Fitting a minibinder to the edge of a diguanylate cyclase

The surface this binder covered, on a diguanylate cyclase from a Rhodospirillaceae bacterium, was an exposed strand, the loop after it and the helices alongside. The 94-residue minibinder laid its third strand against the target's, with its second strand and second helix on either side.

The target, possibly a single domain of the protein: MACLEAGADDYLDKPLNTVELQLRIKAGKRLLNMEDMLREGAGTDISTGVVNDASFREFFRIVIAENVRENKNGALLYVQVTNHGETLAAYGFNPTESMMAGLANLLRKIARSSDLVARLSEHTFCILLQNTNWDKCLPVAEKIAAQAPNIAVMLDKGAISPIVDISATNFPQGSLNYLQILEEGERVPYSEVRMAHQNAESSGDGPAEVASAPPS

The starting binder: MPEYLFSEEFKEALRKEVHRIVKEYLAENGLSHIDPSVHVKPNEIWLELPDTETGQPYIFIIMFEESVGLDLDELRERIEKSIRAQIKIVKEKQ

Here is the predicted structure of the unmutated complex.
Amino acid sequence: MACLEAGADDYLDKPLNTVELQLRIKAGKRLLNMEDMLREGAGTDISTGVVNDASFREFFRIVIAENVRENKNGALLYVQVTNHGETLAAYGFNPTESMMAGLANLLRKIARSSDLVARLSEHTFCILLQNTNWDKCLPVAEKIAAQAPNIAVMLDKGAISPIVDISATNFPQGSLNYLQILEEGERVPYSEVRMAHQNAESSGDGPAEVASAPPS
Amino acid sequence: MPEYLFSEEFKEALRKEVHRIVKEYLAENGLSHIDPSVHVKPNEIWLELPDTETGQPYIFIIMFEESVGLDLDELRERIEKSIRAQIKIVKEKQ
Repeated sequence: MACLEAGADDYLDKPLNTVELQLRIKAGKRLLNMEDMLREGAGTDISTGVVNDASFREFFRIVIAENVRENKNGALLYVQVTNHGETLAAYGFNPTESMMAGLANLLRKIARSSDLVARLSEHTFCILLQNTNWDKCLPVAEKIAAQAPNIAVMLDKGAISPIVDISATNFPQGSLNYLQILEEGERVPYSEVRMAHQNAESSGDGPAEVASAPPS
Repeated sequence: MPEYLFSEEFKEALRKEVHRIVKEYLAENGLSHIDPSVHVKPNEIWLELPDTETGQPYIFIIMFEESVGLDLDELRERIEKSIRAQIKIVKEKQ
């Protein structure tokens, strides 16, 4: 074992495996560098401090490629603030952004250090849950739903709290690319996504096939 | 930038005063076990009260109308009013 430190020159066959190994190391370094940049605040939403939409989409594209190659799975939770427009109209930009910042803070506390919180739009956050399956996704969604009402922006004329709808999707999903996966989760309420997932697990029943089978 | 309104020295003094007020009202309401976290930000104060059942805090954000001058007595009164309302909410959910 002590010889292995001096044996750094003993690694893999140089001709073919060296090129392949170099490509894998380069891909791994790029992913790590992007994670570091995101953690340092580059590509963040100013109001909430979480990752912005553009940076999240680029990171997710890389994450999916890595997960396909490594046979790993994850999930996306979408947290839609359904009273965002009403709050903005009634109270203006600053209180609404404070409400969003409060929710972002909650999401960061619930998320693990390996997870990523992003803001995809004015009214929607996304949490990237790595190395997770559907059973682990549900408790996270339930905790967010239970705790979101505990956020309140206190104004002279009242208080506002976020009202949230949560949806989820898993990845990878067959031949879907990262944009298609993101789009699916944003449009399907949590209860519908959960029900569709359960039907898919019950082995190819026709209704799920008809509803979800766009010709590839 | 709120730097014009709040020096770092003033922000720390405000944080300490808010923390003292919150602890006093928590004690008055039988919630002395809650150890609040107070963060002073531009134009708002964040108050976190830990949820003893889940370990997740309540998050209350007290906003000021930013056009108002810095009359410390008025600011104190607004903060105390908001703190009482927040602690009542916490107590009602016990």

Nothing was measured in a lab, so every structure and effect here is a computed prediction. A script chose the substitutions, and each mutant was compared with its parent, the best design up to that point.

The first mutant changed binder glutamate 44 to valine and tyrosine 58 to histidine. Glu44, on the second strand, had hydrogen-bonded to target Ser98, and Tyr58, on the third, had rested on target Asn150. Where these substitutions were made, predicted affinity slipped, and the parent stayed. His58 still met Asn150, but Val44 only grazed Ser98. Valine's side chain cannot hydrogen-bond, which may have contributed.

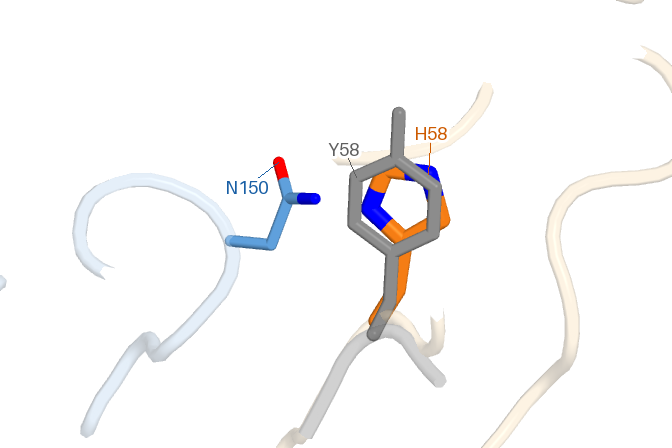
Tyrosine 58 to histidine beside target Asn150, with the old side chain gray, the new one orange and the target blue. The close-ups each come from a single predicted structure, whose polar contacts are dashed; the description keeps to bonds found in a majority of the models.

Next, glutamine 86, which lay against target Met154 from the binder's second helix, became arginine. The sequence containing it was predicted to bind more tightly and became the parent. Arg86 kept the Met154 contact, and binder Ile59 gained one with target Leu106. Arginine's longer side chain may have helped the helix settle over the target's strand.

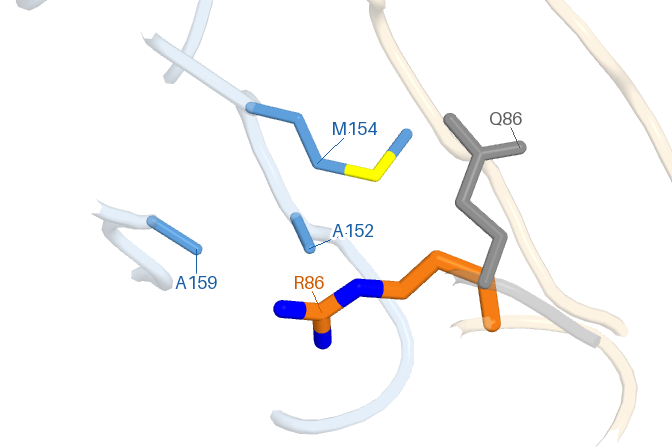
Glutamine 86 to arginine near target Ala152, Met154 and Ala159.

Glutamate 48 to phenylalanine came with proline 57 to isoleucine. Glu48, on the second strand, had formed a salt bridge with target Lys109, while Pro57, on the third, had touched target Gln147 and hydrogen-bonded through its backbone to Asn150. Per the model, the pair probably lowered affinity sharply, and it was dropped. No reliable pose emerged. Losing the charge pair was a plausible cause, though either substitution could have been responsible.

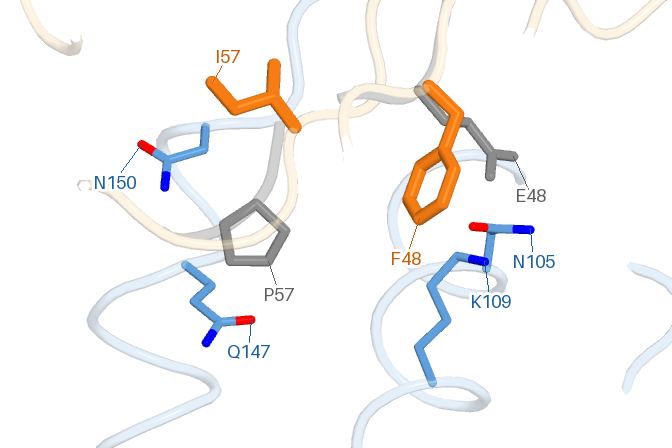
Proline 57 to isoleucine and glutamate 48 to phenylalanine, overlaid on the parent's pose near target Asn105, Lys109, Gln147 and Asn150.

Another mutant changed glutamate 48 to tryptophan, proline 57 to leucine and methionine 63 to leucine. The first two had the contacts just described, and Met63, on the third strand, had nestled among target Asn94, Pro95, Val153 and Leu155. With these made, computed affinity plunged, and the parent was kept. The binder could not be placed with confidence, so the damage could not be traced to one site.

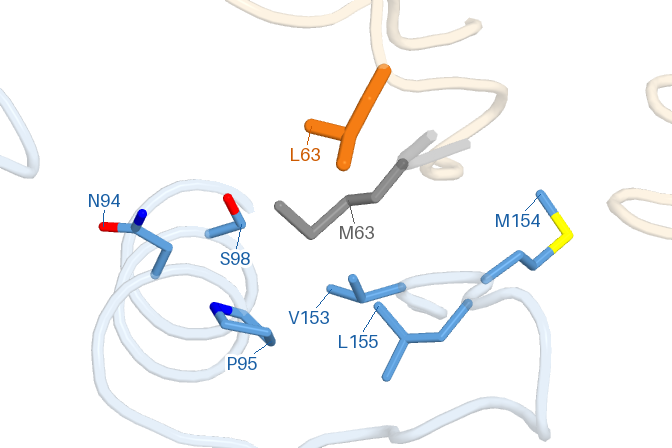
Methionine 63 to leucine, overlaid on the parent's pose among target Asn94, Pro95, Val153 and Leu155.

Phenylalanine 60 to glutamate, arginine 78 to lysine and lysine 93 to glutamate followed. Phe60, on the third strand, had covered target Ala152 and Met154. From the second helix, Arg78 had formed a salt bridge with target Asp156, and Lys93 had brushed target Asn150. This sequence was predicted to bind far more loosely and was discarded. Its pose was uncertain, but a charge at position 60 would probably suit those nonpolar neighbors poorly.

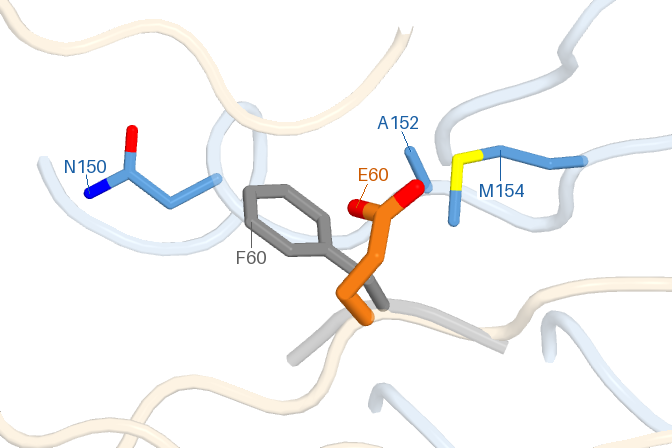
Phenylalanine 60 to glutamate, overlaid on the parent's pose near target Asn150, Ala152 and Met154.

Isoleucine 59 to asparagine was paired with arginine 78 to threonine. Ile59 had packed against target Asn105, Leu106 and Ile151 and paired its backbone with Asn150 and Ala152, while Arg78 had held target Asp156. By the model's estimate, affinity fell steeply, so neither was kept. The binder shifted, Asn59 retained only a backbone bond to Asn150, and Thr78 made no salt bridge. A polar amide was probably a poor substitute in isoleucine's largely greasy site.

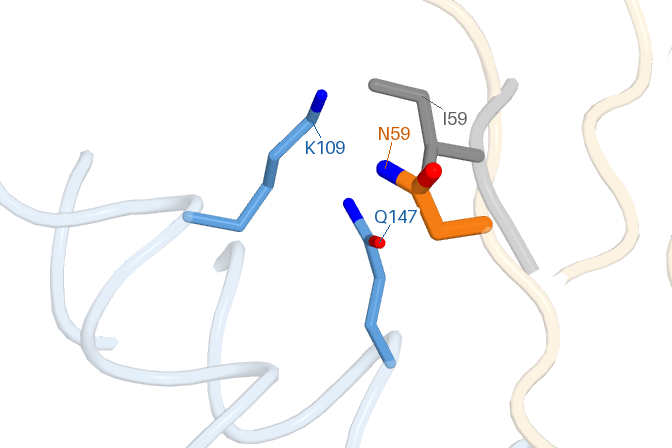
Isoleucine 59 to asparagine near target Lys109 and Gln147, with the parent overlaid on the mutant's pose.

Then came glycine 55 to tyrosine, methionine 63 to arginine and serine 82 to aspartate. Gly55's backbone had bonded to target Gln147, Met63 had filled its site by target Pro95 and Val153, and Ser82, on the second helix, had touched target Met154. Where all three were made, modelled affinity dropped a long way, and the parent stood. Tyr55 made no lasting contact, and Asp82 hardly reached Met154. Arg63 bonded to target Ser98 but left Pro95 and Val153, possibly a poor trade.

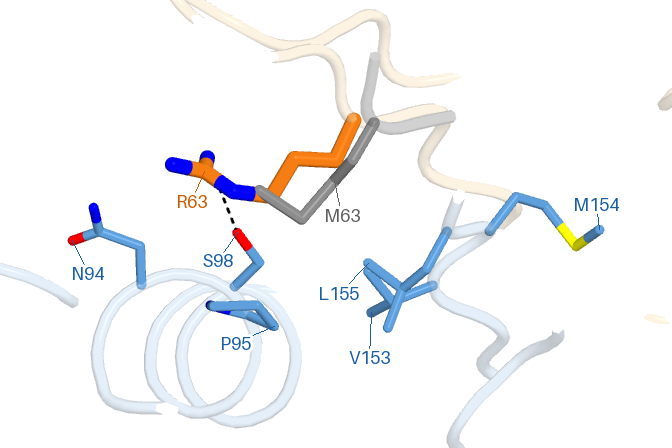
Methionine 63 to arginine among target Asn94, Pro95, Ser98, Val153 and Leu155.

Phenylalanine 60 to leucine altered only the residue lying over target Ala152 and Met154. The resulting sequence was expected to bind more loosely and was set aside. Leu60 just skimmed both residues, and binder Arg86 lost Met154. Being nonpolar was apparently not enough without the ring's reach and breadth.

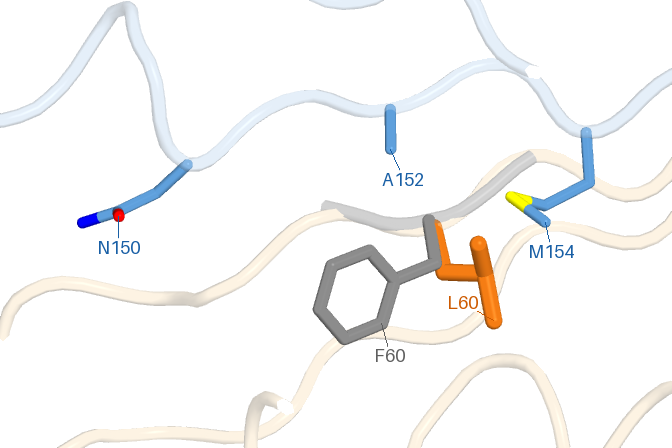
Phenylalanine 60 to leucine beside target Asn150, Ala152 and Met154.

The next mutant combined glutamate 44 to isoleucine, glutamine 56 to asparagine and arginine 78 to lysine. The old residues had made polar bonds to target Ser98, Asn150 and Asp156, respectively. Per the model, the set probably cut affinity heavily, and it went no further. Lys78 preserved the salt bridge, but Ile44 lost its hydrogen bond, Asn56 leaned on target Gln147 instead of bonding to Asn150, and binder Met63 lost its backbone pairing with target Met154. These losses may have added up.

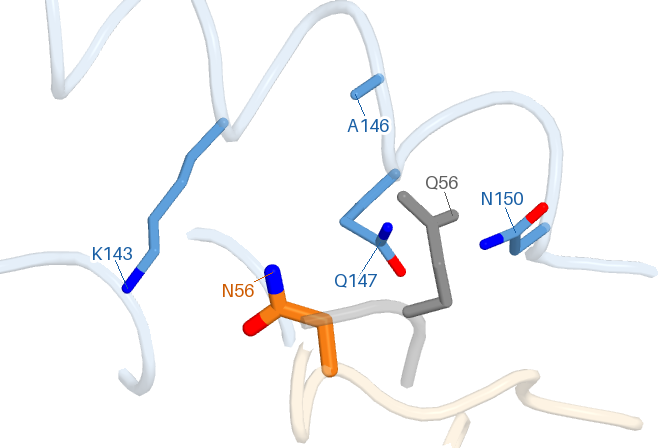
Glutamine 56 to asparagine near target Lys143, Ala146, Gln147 and Asn150.

Methionine 63 to leucine and arginine 86 to lysine changed the residues lying by target Val153 and Met154, respectively. With both made, predicted affinity fell sharply, and the parent remained. Leu63 held target Pro95 and Val153 but not Asn94 or Leu155, while Lys86 left Met154 and only grazed target Pro149. Both substitutions preserved chemical class, which suggests that length and shape mattered.

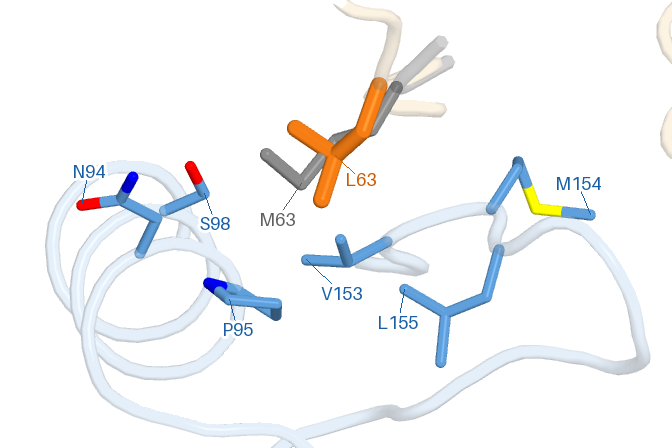
Methionine 63 to leucine among target Asn94, Pro95, Val153 and Leu155.

On the second helix, alanine 85 to glutamate, valine 90 to lysine and lysine 93 to alanine came together. Of these, only Lys93 had even a faint hold on the target, at Asn150. The sequence containing them was predicted to bind more tightly and became the parent. None of the new residues steadily touched the target. Elsewhere, binder Glu65 and Glu66 reached target Asn94 and Leu155, respectively, while Ile59 lost some packing and Met63 its backbone bond. The contacts did not clearly explain the gain.

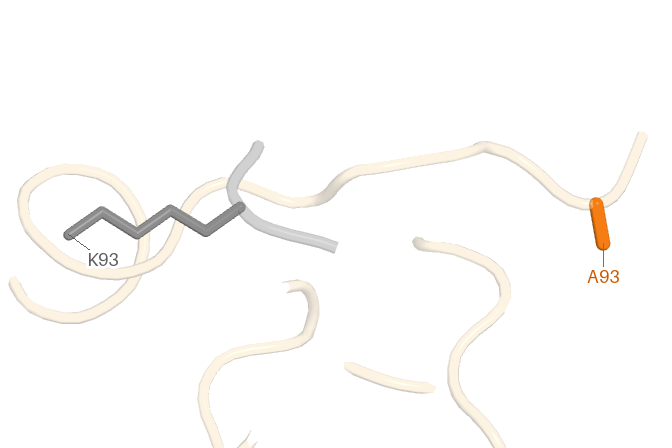
Lysine 93 to alanine, with the parent overlaid on the mutant's pose and no target residue near enough to draw.

Glutamate 44 to lysine was tried with methionine 63 to glutamate. Both old residues had met target Ser98, and Met63 had also touched target Asn94, Pro95 and Val153. The model indicated much lower affinity, and the pair was rejected. Both new residues hydrogen-bonded to Ser98, but Glu63 packed only against Val153, and binder Glu65 and Glu66 lost their contacts. Charge in methionine's mostly nonpolar site was a likely cost.

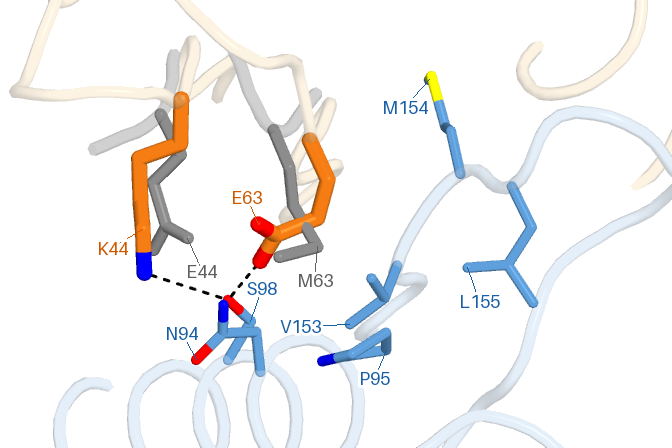
Methionine 63 to glutamate and glutamate 44 to lysine near target Asn94, Pro95, Ser98 and Val153.

Glutamate 48 to glutamine, tyrosine 58 to glutamate and isoleucine 79 to leucine replaced the partners of target Lys109, Asn150 and Met154, respectively. Where these were made, computed affinity sank far, and the parent was retained. Gln48 reduced the salt bridge to a hydrogen bond, Glu58 still touched Asn150, and Leu79, on the second helix, lost steady contact. Both the missing charge pair and the lost packing could have mattered.

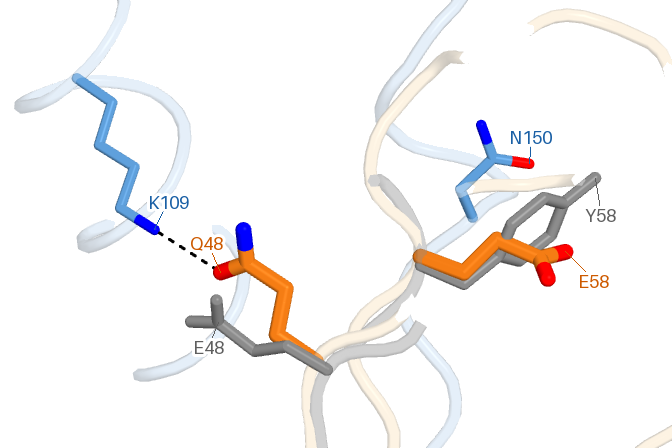
Tyrosine 58 to glutamate and glutamate 48 to glutamine beside target Lys109 and Asn150.

Leucine 5 to proline accompanied proline 57 to isoleucine. Leu5, in a loop, had made no stable contact, and Pro57 in this parent only brushed target Gln147 and Asn150. This sequence was predicted to bind more tightly and became the parent. Ile57 packed against target Leu106 and Lys109, and its backbone bonded to Gln147 and Asn150. Binder Ile59 recovered its packing and Met63 its backbone bond. Unlike proline, isoleucine has a backbone NH to donate and favors strands. Pro5 made no lasting contact, so Ile57 was the likelier contributor, though it was not tested alone.

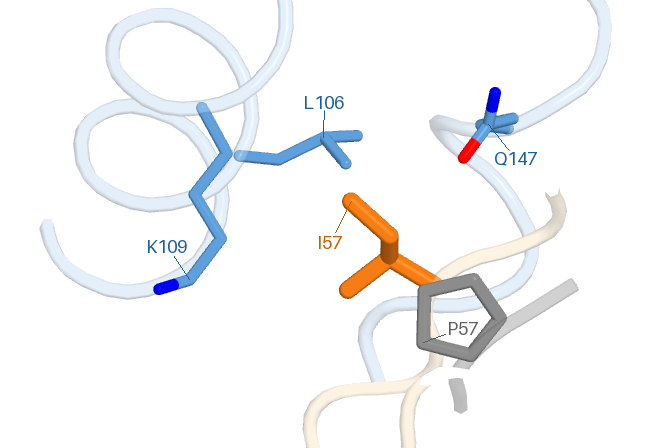
Proline 57 to isoleucine beside target Leu106, Lys109 and Gln147.

Isoleucine 62 to leucine changed a third-strand residue that had only grazed target Met154. Per the model, it probably lowered affinity greatly, and it was not kept. There was no dependable pose, and so slight a contact does not explain the loss. Isoleucine's branching near the backbone may have supported the strand's shape.

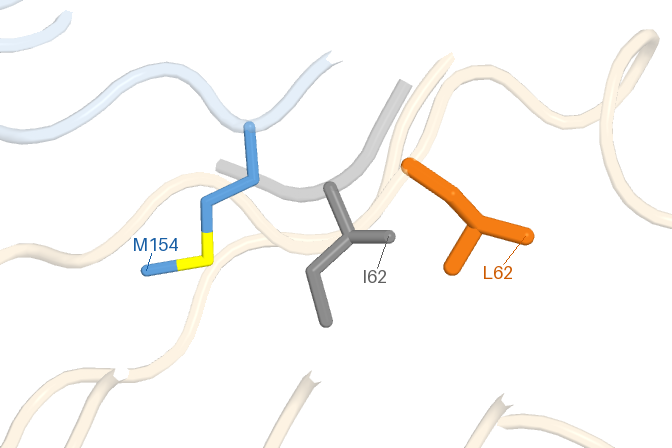
Isoleucine 62 to leucine, overlaid on the parent's pose near target Met154.

Glutamate 48 to asparagine replaced just the salt-bridge partner of target Lys109. Where it was made, expected affinity tumbled, leaving the parent in place. The model found no convincing placement. A shorter, neutral side chain presumably could not stand in for glutamate opposite the lysine.

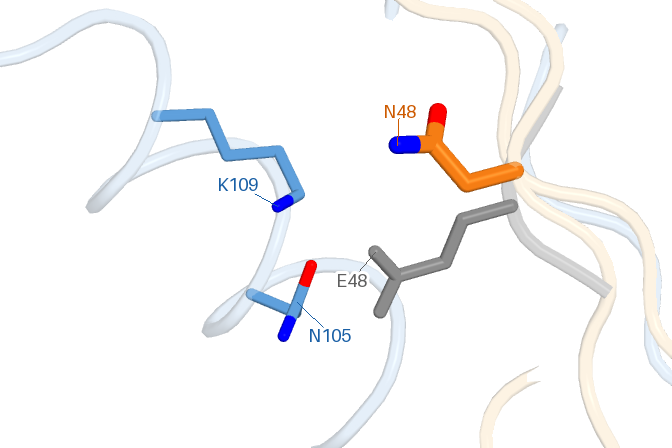
Glutamate 48 to asparagine, overlaid on the parent's pose near target Asn105 and Lys109.

Glutamate 48 to phenylalanine was then made alone, again replacing the partner of target Lys109. The sequence containing it was predicted to bind far more loosely and was dropped. Phe48 lay against target Ala101, Gly102 and Asn105, while binder Ile59 lost target Ile151. The new packing apparently did not repay the lost salt bridge, which may also explain the earlier mutant that combined Phe48 with Ile57.

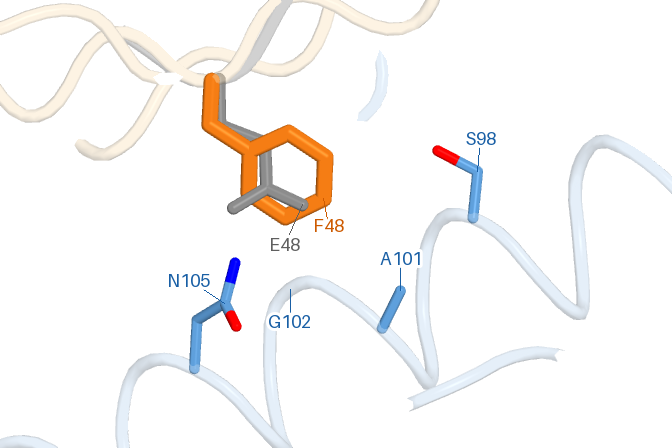
Glutamate 48 to phenylalanine near target Ser98, Ala101, Gly102 and Asn105, with the parent overlaid on the mutant's pose.

The best design carried Pro5, Ile57, Glu85, Arg86, Lys90 and Ala93. Its interface was modelled with confidence, and it was predicted to bind far better than the starting binder.

Its sequence: MPEYPFSEEFKEALRKEVHRIVKEYLAENGLSHIDPSVHVKPNEIWLELPDTETGQIYIFIIMFEESVGLDLDELRERIEKSIRERIKIKKEAQ

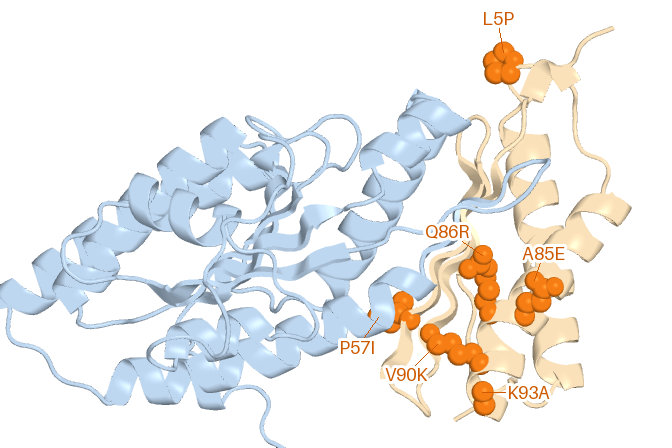
The final complex, with the target pale blue, the binder pale orange and side chains that differ from the start as orange spheres.

The predictions favored a binder strand paired with the backbone of target Asn150, Ala152 and Met154, and lined with nonpolar side chains of particular shapes. Isoleucines at binder positions 57 and 59 reached target Leu106, and Ile61, never varied, lay on target Ser98 and Val153. Position 60 did best with an aromatic ring, 62 with isoleucine, and 63 with a long, flexible methionine.

Around that strand, they favored a negative charge at binder position 48 facing target Lys109, since every neutral replacement fared far worse. Arginine was preferred at 86, where it ended up against target Ala152 and hydrogen-bonded to Ser161. Binder Glu44 bonded to target Ser98, and Arg78 finished bonded to the backbone of target Met154, though neither was varied alone. Binder Trp46, left untested, covered target Ala101, Gly102 and Asn105. The predictions argued against putting polar or charged side chains at 59, 60 or 63, and against assuming that leucine can replace another nonpolar residue on this strand.